Reading mutations in a minibinder against a chalcone isomerase domain-containing protein

The starting design is a helical minibinder of 65 residues, and it has no reliably predicted position on its target, a chalcone isomerase domain-containing protein from unclassified Alphaproteobacteria. All structures and binding changes here come from a computational model, and none is measured.

Target sequence: MKNFIFLTLALAIIPSLAKAEPYTYAPDNCDMQITFPEKPFIETKCLTSGEKKDCTDIVTYKKIIPPDASVNFRVTCVGYDKKELDTYTNEVVEKTLNKLMKDQGMEAYDVSSDDADGIRRATSMSVGTKDDVPYIYSGQIWIGDKSMFTLEAQMKGPKNDEIDKTFANILRDTYPKKLKVEKPNLKEK

Starting binder: NDPSDSFMYLLYELSQVIIDSDDDDDDDEVKEKLEYIYKKLKKYHGVSEEEFKRLLRVFKNIYKV

The two are predicted to dock like this:
């Protein structure tokens, strides 16, 4: 007798989740798309500089499983001229990501960057314990043809299968819109 | 600093081991590669066994499903 009995009992308590539908955030001015298991909170913030008004969506997704397991995503996608985007070399993107992570109170360490299918990206991950709370954090910057996409993802608390899966699935379902991304043919490089 | 010991390079290597493995075969070579990566993450970056197991689970969900 193994753990099968525990799995059977978990199915009785999810009527409120039956109405969640996946939501893909993929605005026209963004090179990237990201898919959440349910609609995130989208807040548009506008900055006025002189007579120009620049608006950016701030997309947040949070799921909390009491007492102390959570996942949190924060995404922005900002349109830029191609000439401005071309200044974001791999080194610049890496430094920008390091600063973003440091501003969030994460320990800065190595980031990696590459160019994939005309999209430059930097990514970093942090793993540890902060104030006696375990966490995994992922920071990413993607530079496309017309936009800069930033993603900050964190899961906190003890091991939780649903939180861990939600974190991973959202990261897997974040990718460039213009690329034909074959859904994970993970046997191929 | 040896680039092959950097945290992000080790995570890249982890992803490649997972991508190249077949359906969680009990392959001694795969186990050896995972143990090698874990030992470096532990030695150079302070990653605990429980943290590594959680990372491995997350990466499997990203790359194998």
């Amino acid at each position: 007798m193994k753990n099968f009995i525990f799995l059977t009992l978990a199915l009785a308590i999810i009527p409120s989740l039956a109405k969640a539908e996946p939501y893909t955030y993929a605005p026209d001015n963004c090179d990237m798309q990201i898919t959440f298991p349910e609609k995130p909170f989208i807040e548009t913030k506008c900055l006025t500089s002189g007579e120009k008004k620049d608006c950016t969506d701030i997309v947040t997704y949070k799921k909390i499983i009491p007492p102390d397991a959570s996942v949190n995503f924060r995404v922005t996608c900002v349109g830029y001229d191609k000439k401005e985007l071309d200044t974001y070399t791999n080194e610049v993107v890496e430094k920008t990501l390091n600063k973003l992570m440091k501003d969030q109170g994460m320990e800065a360490y190595d980031v990696s960057s590459d160019d994939a299918d005309g999209i430059r990206r930097a990514t970093s991950m942090s793993v540890g314990t902060k104030d006696d709370v375990p966490y995994i954090y992922s920071g990413q910057i993607w530079i496309g043809d017309k936009s800069m996409f930033t993603l900050e993802a964190q899961m906190k608390g003890p091991k939780n299968d649903e939180i861990d899966k939600t974190f991973a699935n959202i990261l897997r379902d974040t990718y460039p819109k213009k690329l034909k991304v074959e859904k994970p043919n993970l046997k191929e490089k | 600093n040896d680039p092959s010991d950097s945290f992000m390079y080790l995570l890249y290597e982890l992803s490649q081991v997972i991508i190249d493995s077949d359906d969680d075969d009990d392959d001694d070579e795969v186990k050896e590669k995972l143990e090698y990566i874990y030992k470096k993450l532990k030695k150079y970056h302070g990653v605990s066994e429980e943290e590594f197991k959680r990372l491995l689970r997350v990466f499997k969900n990203i790359y194998k499903v």

Each variant is made from the best design so far, called the reference, and is compared with it. Mutations are always in the binder.

What is your call on R54→G: keep, cut or indifferent?

Result: Cut; predicted binding worsens. Glycine removes a long, positively charged side chain from the binder's third helix and tends to loosen helices. Neither design docks convincingly, however, so no particular contact explains the decline. The starting design remains the reference.

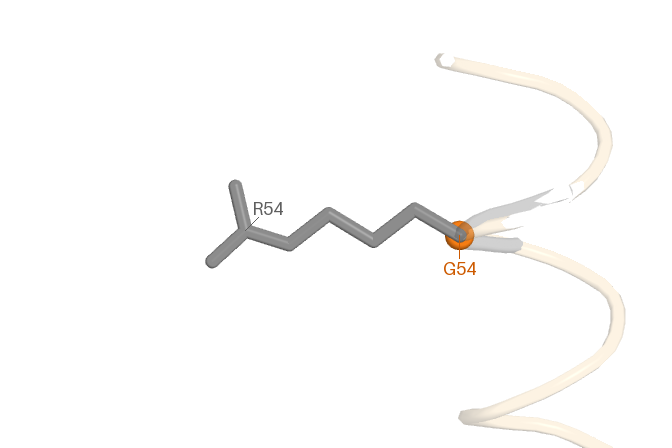
R54→G with the old binder laid onto the new pose, the old side chain gray and the new residue orange; target residues, blue in the close-ups, are too distant to be drawn here. Throughout, dashed lines are the polar contacts of just the one model drawn; only those that persist from model to model count as bonds in the text.

Is I62→L an upgrade over the reference?

Result: No, it is a predicted downgrade. This mutation in the third helix keeps the size and hydrophobicity of the side chain but moves its branch point. The placement is uncertain before and after, leaving the cause unclear. I62 stays.

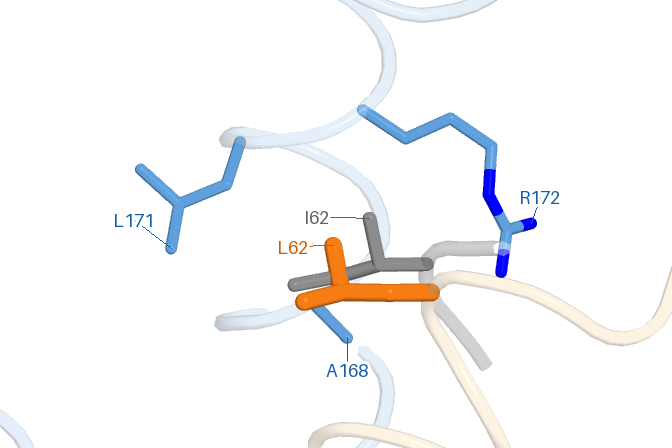
I62→L with target residues A168, L171 and R172.

How would E32→K + E51→Q change the binder's engagement with the target?

Result: Modelled engagement strengthens. The binder now takes up a definite position, in which Q51 of its third helix rests against the target's V127. K32, in the second helix, makes no consistent contact with the target. A neutral glutamine may sit beside valine more comfortably than a charged glutamate, and the overall loss of negative charge could also help near the target's acidic residues. Neither mutation is tested alone, so the credit is shared, and both enter the new reference.

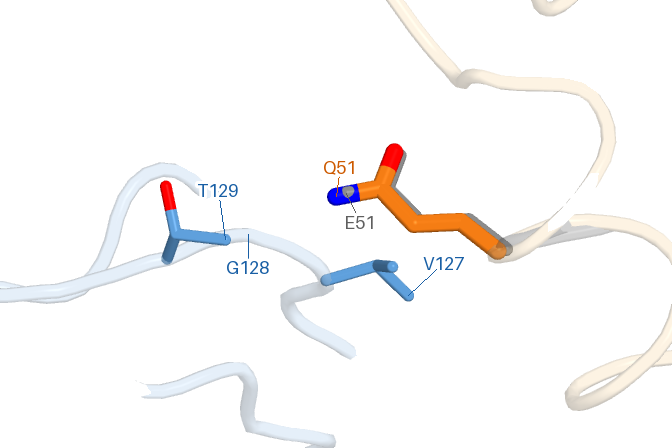
E51→Q with target residues V127, G128 and T129.

With R54→H, would the complex be more or less stable?

Result: Much less stable, the model predicts. In the reference, R54 lies against the target's I136, M155 and D164, forms a salt bridge with D164, and hydrogen bonds to the backbone of G157 and P158. Histidine is shorter and mostly uncharged, so it probably cannot span this network. The variant has no dependable pose and is dropped.

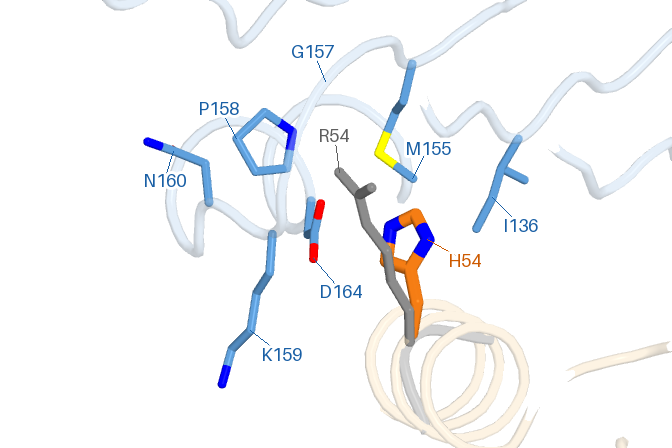
R54→H, with the variant laid onto the earlier design's pose, beside target residues I136, M155, G157, P158, K159, N160 and D164.

Keep, cut or indifferent: where does L55→M fall?

Result: Cut; computed binding worsens sharply. L55, in the third helix, only grazes the target's M125, V127 and I136, yet with methionine the binder's placement becomes uncertain. Such light contacts hardly account for so large a loss. Perhaps branched leucine holds the local packing in a shape that flexible methionine does not.

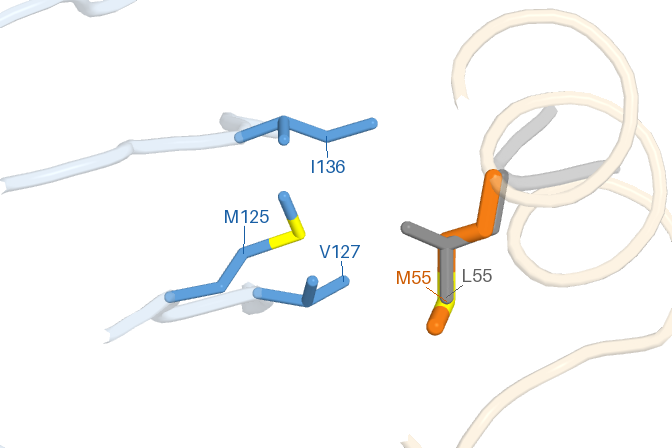
L55→M with target residues M125, V127 and I136.

Does R54→S improve on the reference?

Result: No, it is a large predicted downgrade, and no clear docking remains. Serine can form hydrogen bonds, but it is probably too short to reach the target backbone at G157 and P158, and it has no charge to pair with the target's D164. R54 stays.

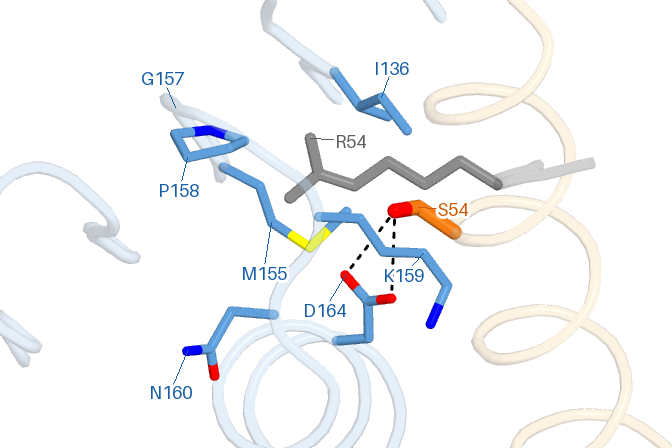
R54→S with target residues I136, M155, G157, P158, K159, N160 and D164.

What would Y12→F + Y63→M do to engagement?

Result: Predicted engagement weakens greatly. In the reference, Y12 in the first helix has no lasting target contact, while Y63 in the third leans on the target's L186. The variant loses a hydroxyl at position 12 and an aromatic ring at 63, and can no longer be placed reliably. Either mutation, or both, could be responsible, and neither is kept.

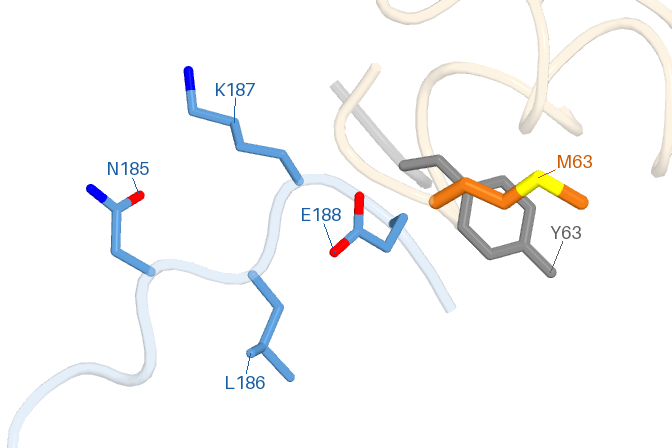
Y63→M with target residues N185, L186, K187 and E188.

If F7→W went into the binder, would the complex gain or lose stability?

Result: It is expected to lose a great deal. F7, in the first helix, lays its ring against the target's M125 and V127, while its backbone hydrogen bonds to the target's D110. The bulkier tryptophan may not fit without displacing that backbone. The pose becomes doubtful, so F7 is retained.

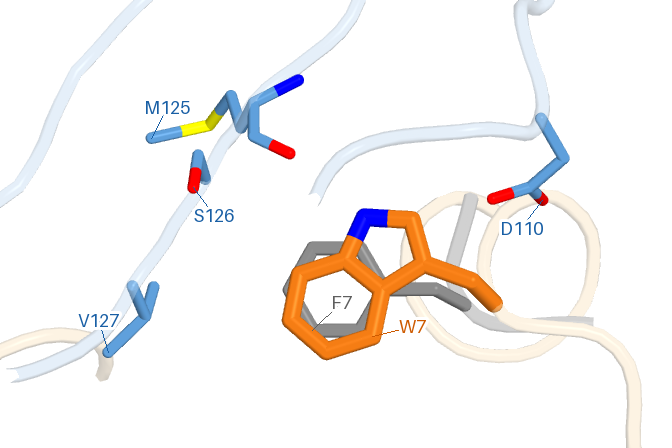
F7→W, with the variant laid onto the earlier design's pose, beside target residues D110, M125, S126 and V127.

Would you keep L11→V, cut it or be indifferent?

Result: Cut; modelled binding is far worse. L11 sits one helical turn from F7 and also presses on the target's M125. Valine is shorter and less favorable in a helix, so it may leave a gap or unsettle this segment. The variant finds no convincing position, and L11 stays.

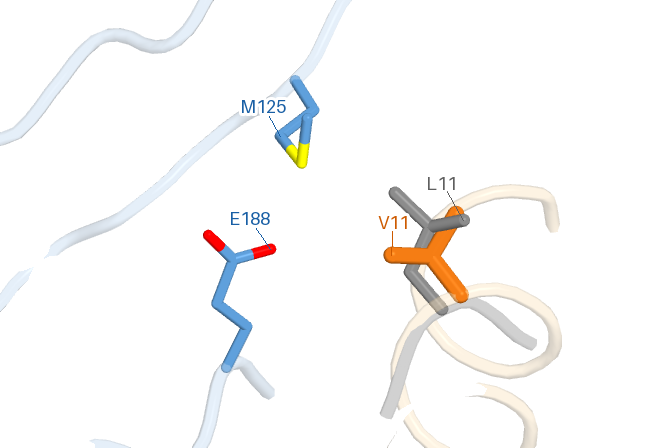
L11→V with target residues M125 and E188.

Is V65→P an upgrade for binding?

Result: Yes, it is a predicted upgrade. At the tip of the binder's tail, V65 only brushes the target's R172, whereas P65 packs against it. Elsewhere, the binder's R54 gains contact with the target's K159. Proline's rigid ring may steady the tail against the arginine side chain, and at the chain's end there is little helix for it to disrupt. This variant becomes the reference.

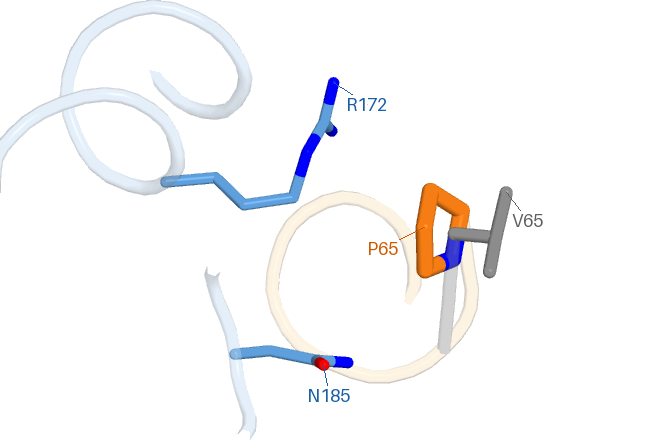
V65→P with target residues R172 and N185.

How would engagement respond to R54→I?

Result: It weakens severely in the model. R54 now lies along the target's I136, K159 and D164, still with its salt bridge and backbone hydrogen bonds. Isoleucine offers a hydrophobic surface but none of these polar interactions, and the defined pose is lost. Since glycine, histidine and serine also fare worse, the site appears to favor arginine's combination of reach, charge and hydrogen bond donors. R54 stays.

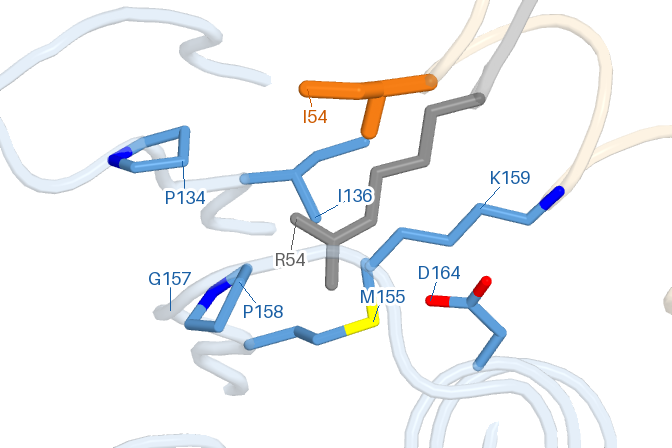
R54→I with target residues P134, I136, M155, G157, P158, K159 and D164.

Would F7→L make the complex more or less stable?

Result: Far less stable, by prediction. In this reference, F7 contacts the target's Y109 and M125 and keeps its backbone bond to D110. Leucine is hydrophobic but smaller and not flat, and the variant cannot be docked with confidence. With the larger tryptophan also losing, phenylalanine's particular size and shape seem to matter, and it is kept.

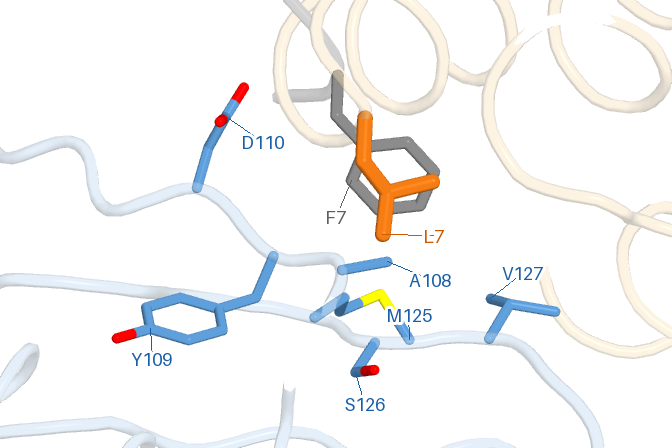
F7→L with target residues A108, Y109, D110, M125, S126 and V127.

What is your call on N61→F: keep, cut or indifferent?

Result: Keep; predicted binding improves. N61, in the third helix, contributes only a backbone hydrogen bond to the target's R172. F61 preserves that bond and adds packing against D164, K165 and A168 on a target helix. The ring probably benefits from covering the small alanine and the carbon portions of its charged neighbors. The reference now includes F61.

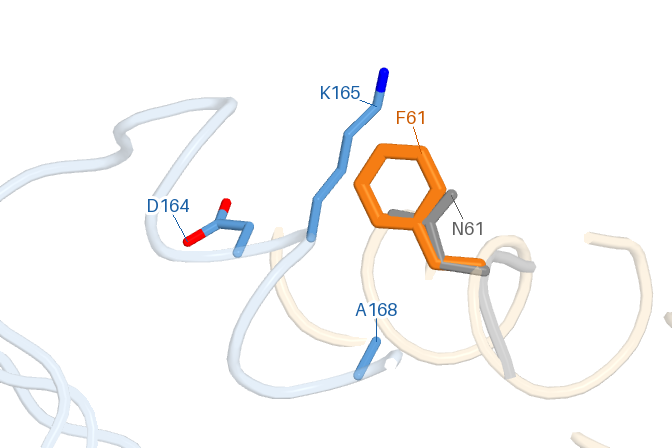
N61→F with target residues D164, K165 and A168.

Is V58→I a step up from the reference?

Result: No, the model rates it a sideways move. V58, in the third helix, sits against the target's D164 and F167. Isoleucine keeps both contacts and also reaches the target's M155. The extra carbon seems to fit, but an added contact need not bring a net gain. V58 stays.

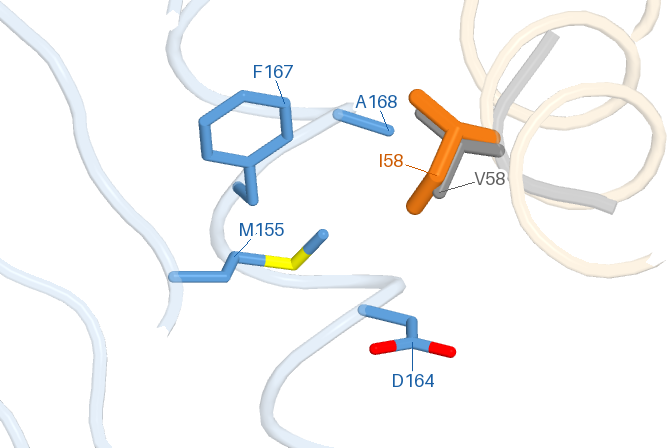
V58→I with target residues M155, D164, F167 and A168.

How would Y12→N change engagement with the target?

Result: Computed engagement strengthens. Y12 has no persistent partner on the target, whereas N12 hydrogen bonds to S112 on a target strand. A short amide seems better placed to meet that serine than a long aromatic side chain. Phenylalanine, tried here only alongside another mutation, could not offer such a bond. N12 is carried forward.

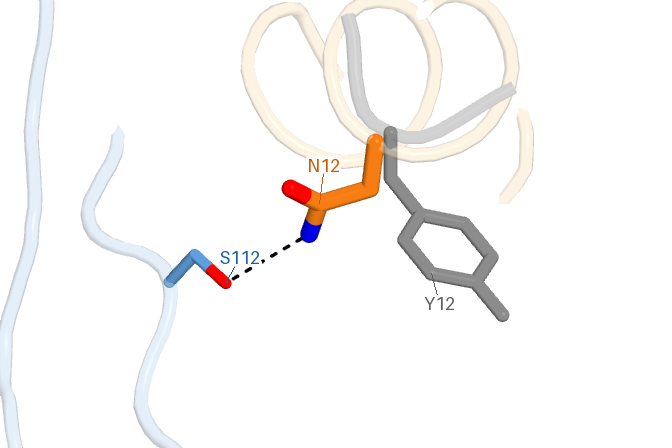
Y12→N with target residue S112.

The best design overall carries Y12→N + E32→K + E51→Q + N61→F + V65→P. Its predicted binding is far better than that of the start, and its interface is modelled with confidence.

Final binder: NDPSDSFMYLLNELSQVIIDSDDDDDDDEVKKKLEYIYKKLKKYHGVSEEQFKRLLRVFKFIYKP

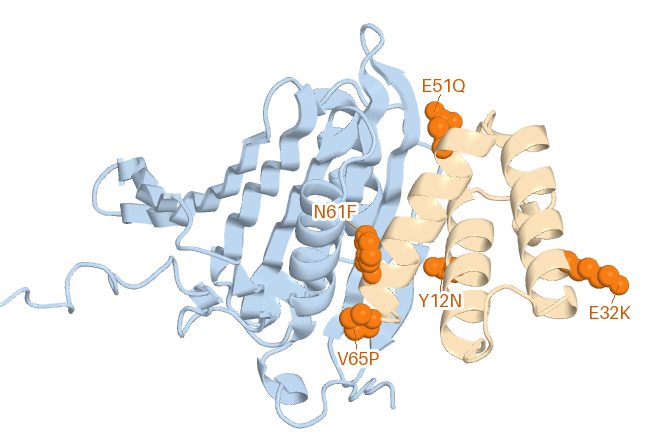
The whole final complex, with the target pale blue, the binder pale orange and the side chains that differ from the start shown as orange spheres.

The predictions favor a binder that covers the target's strands around M125 and V127 with well-fitted hydrophobic side chains. The binder's F7, M8, L11 and F59 all meet M125, while L55 and the neutral Q51 meet V127. Polar bonds border this patch: the binder's S6 and the backbones of F7 and M8 bond to the target's D110, and a short amide at position 12 bonds to its S112.

By the target's D161 and D164, the model favors long, positive side chains. The binder's R54 pairs with D164 and bonds to the neighboring target loop, while its R57 pairs with both aspartates, despite lying near the like-charged K159. Along the target helix, from D164 to R172, the preference is for nonpolar cover from the binder: valine or isoleucine at 58, phenylalanine at 61, isoleucine at 62 and proline at 65.

The predictions argue against replacing R54, resizing F7, shortening L11, or assuming that similar hydrophobic residues are interchangeable at 55 and 62.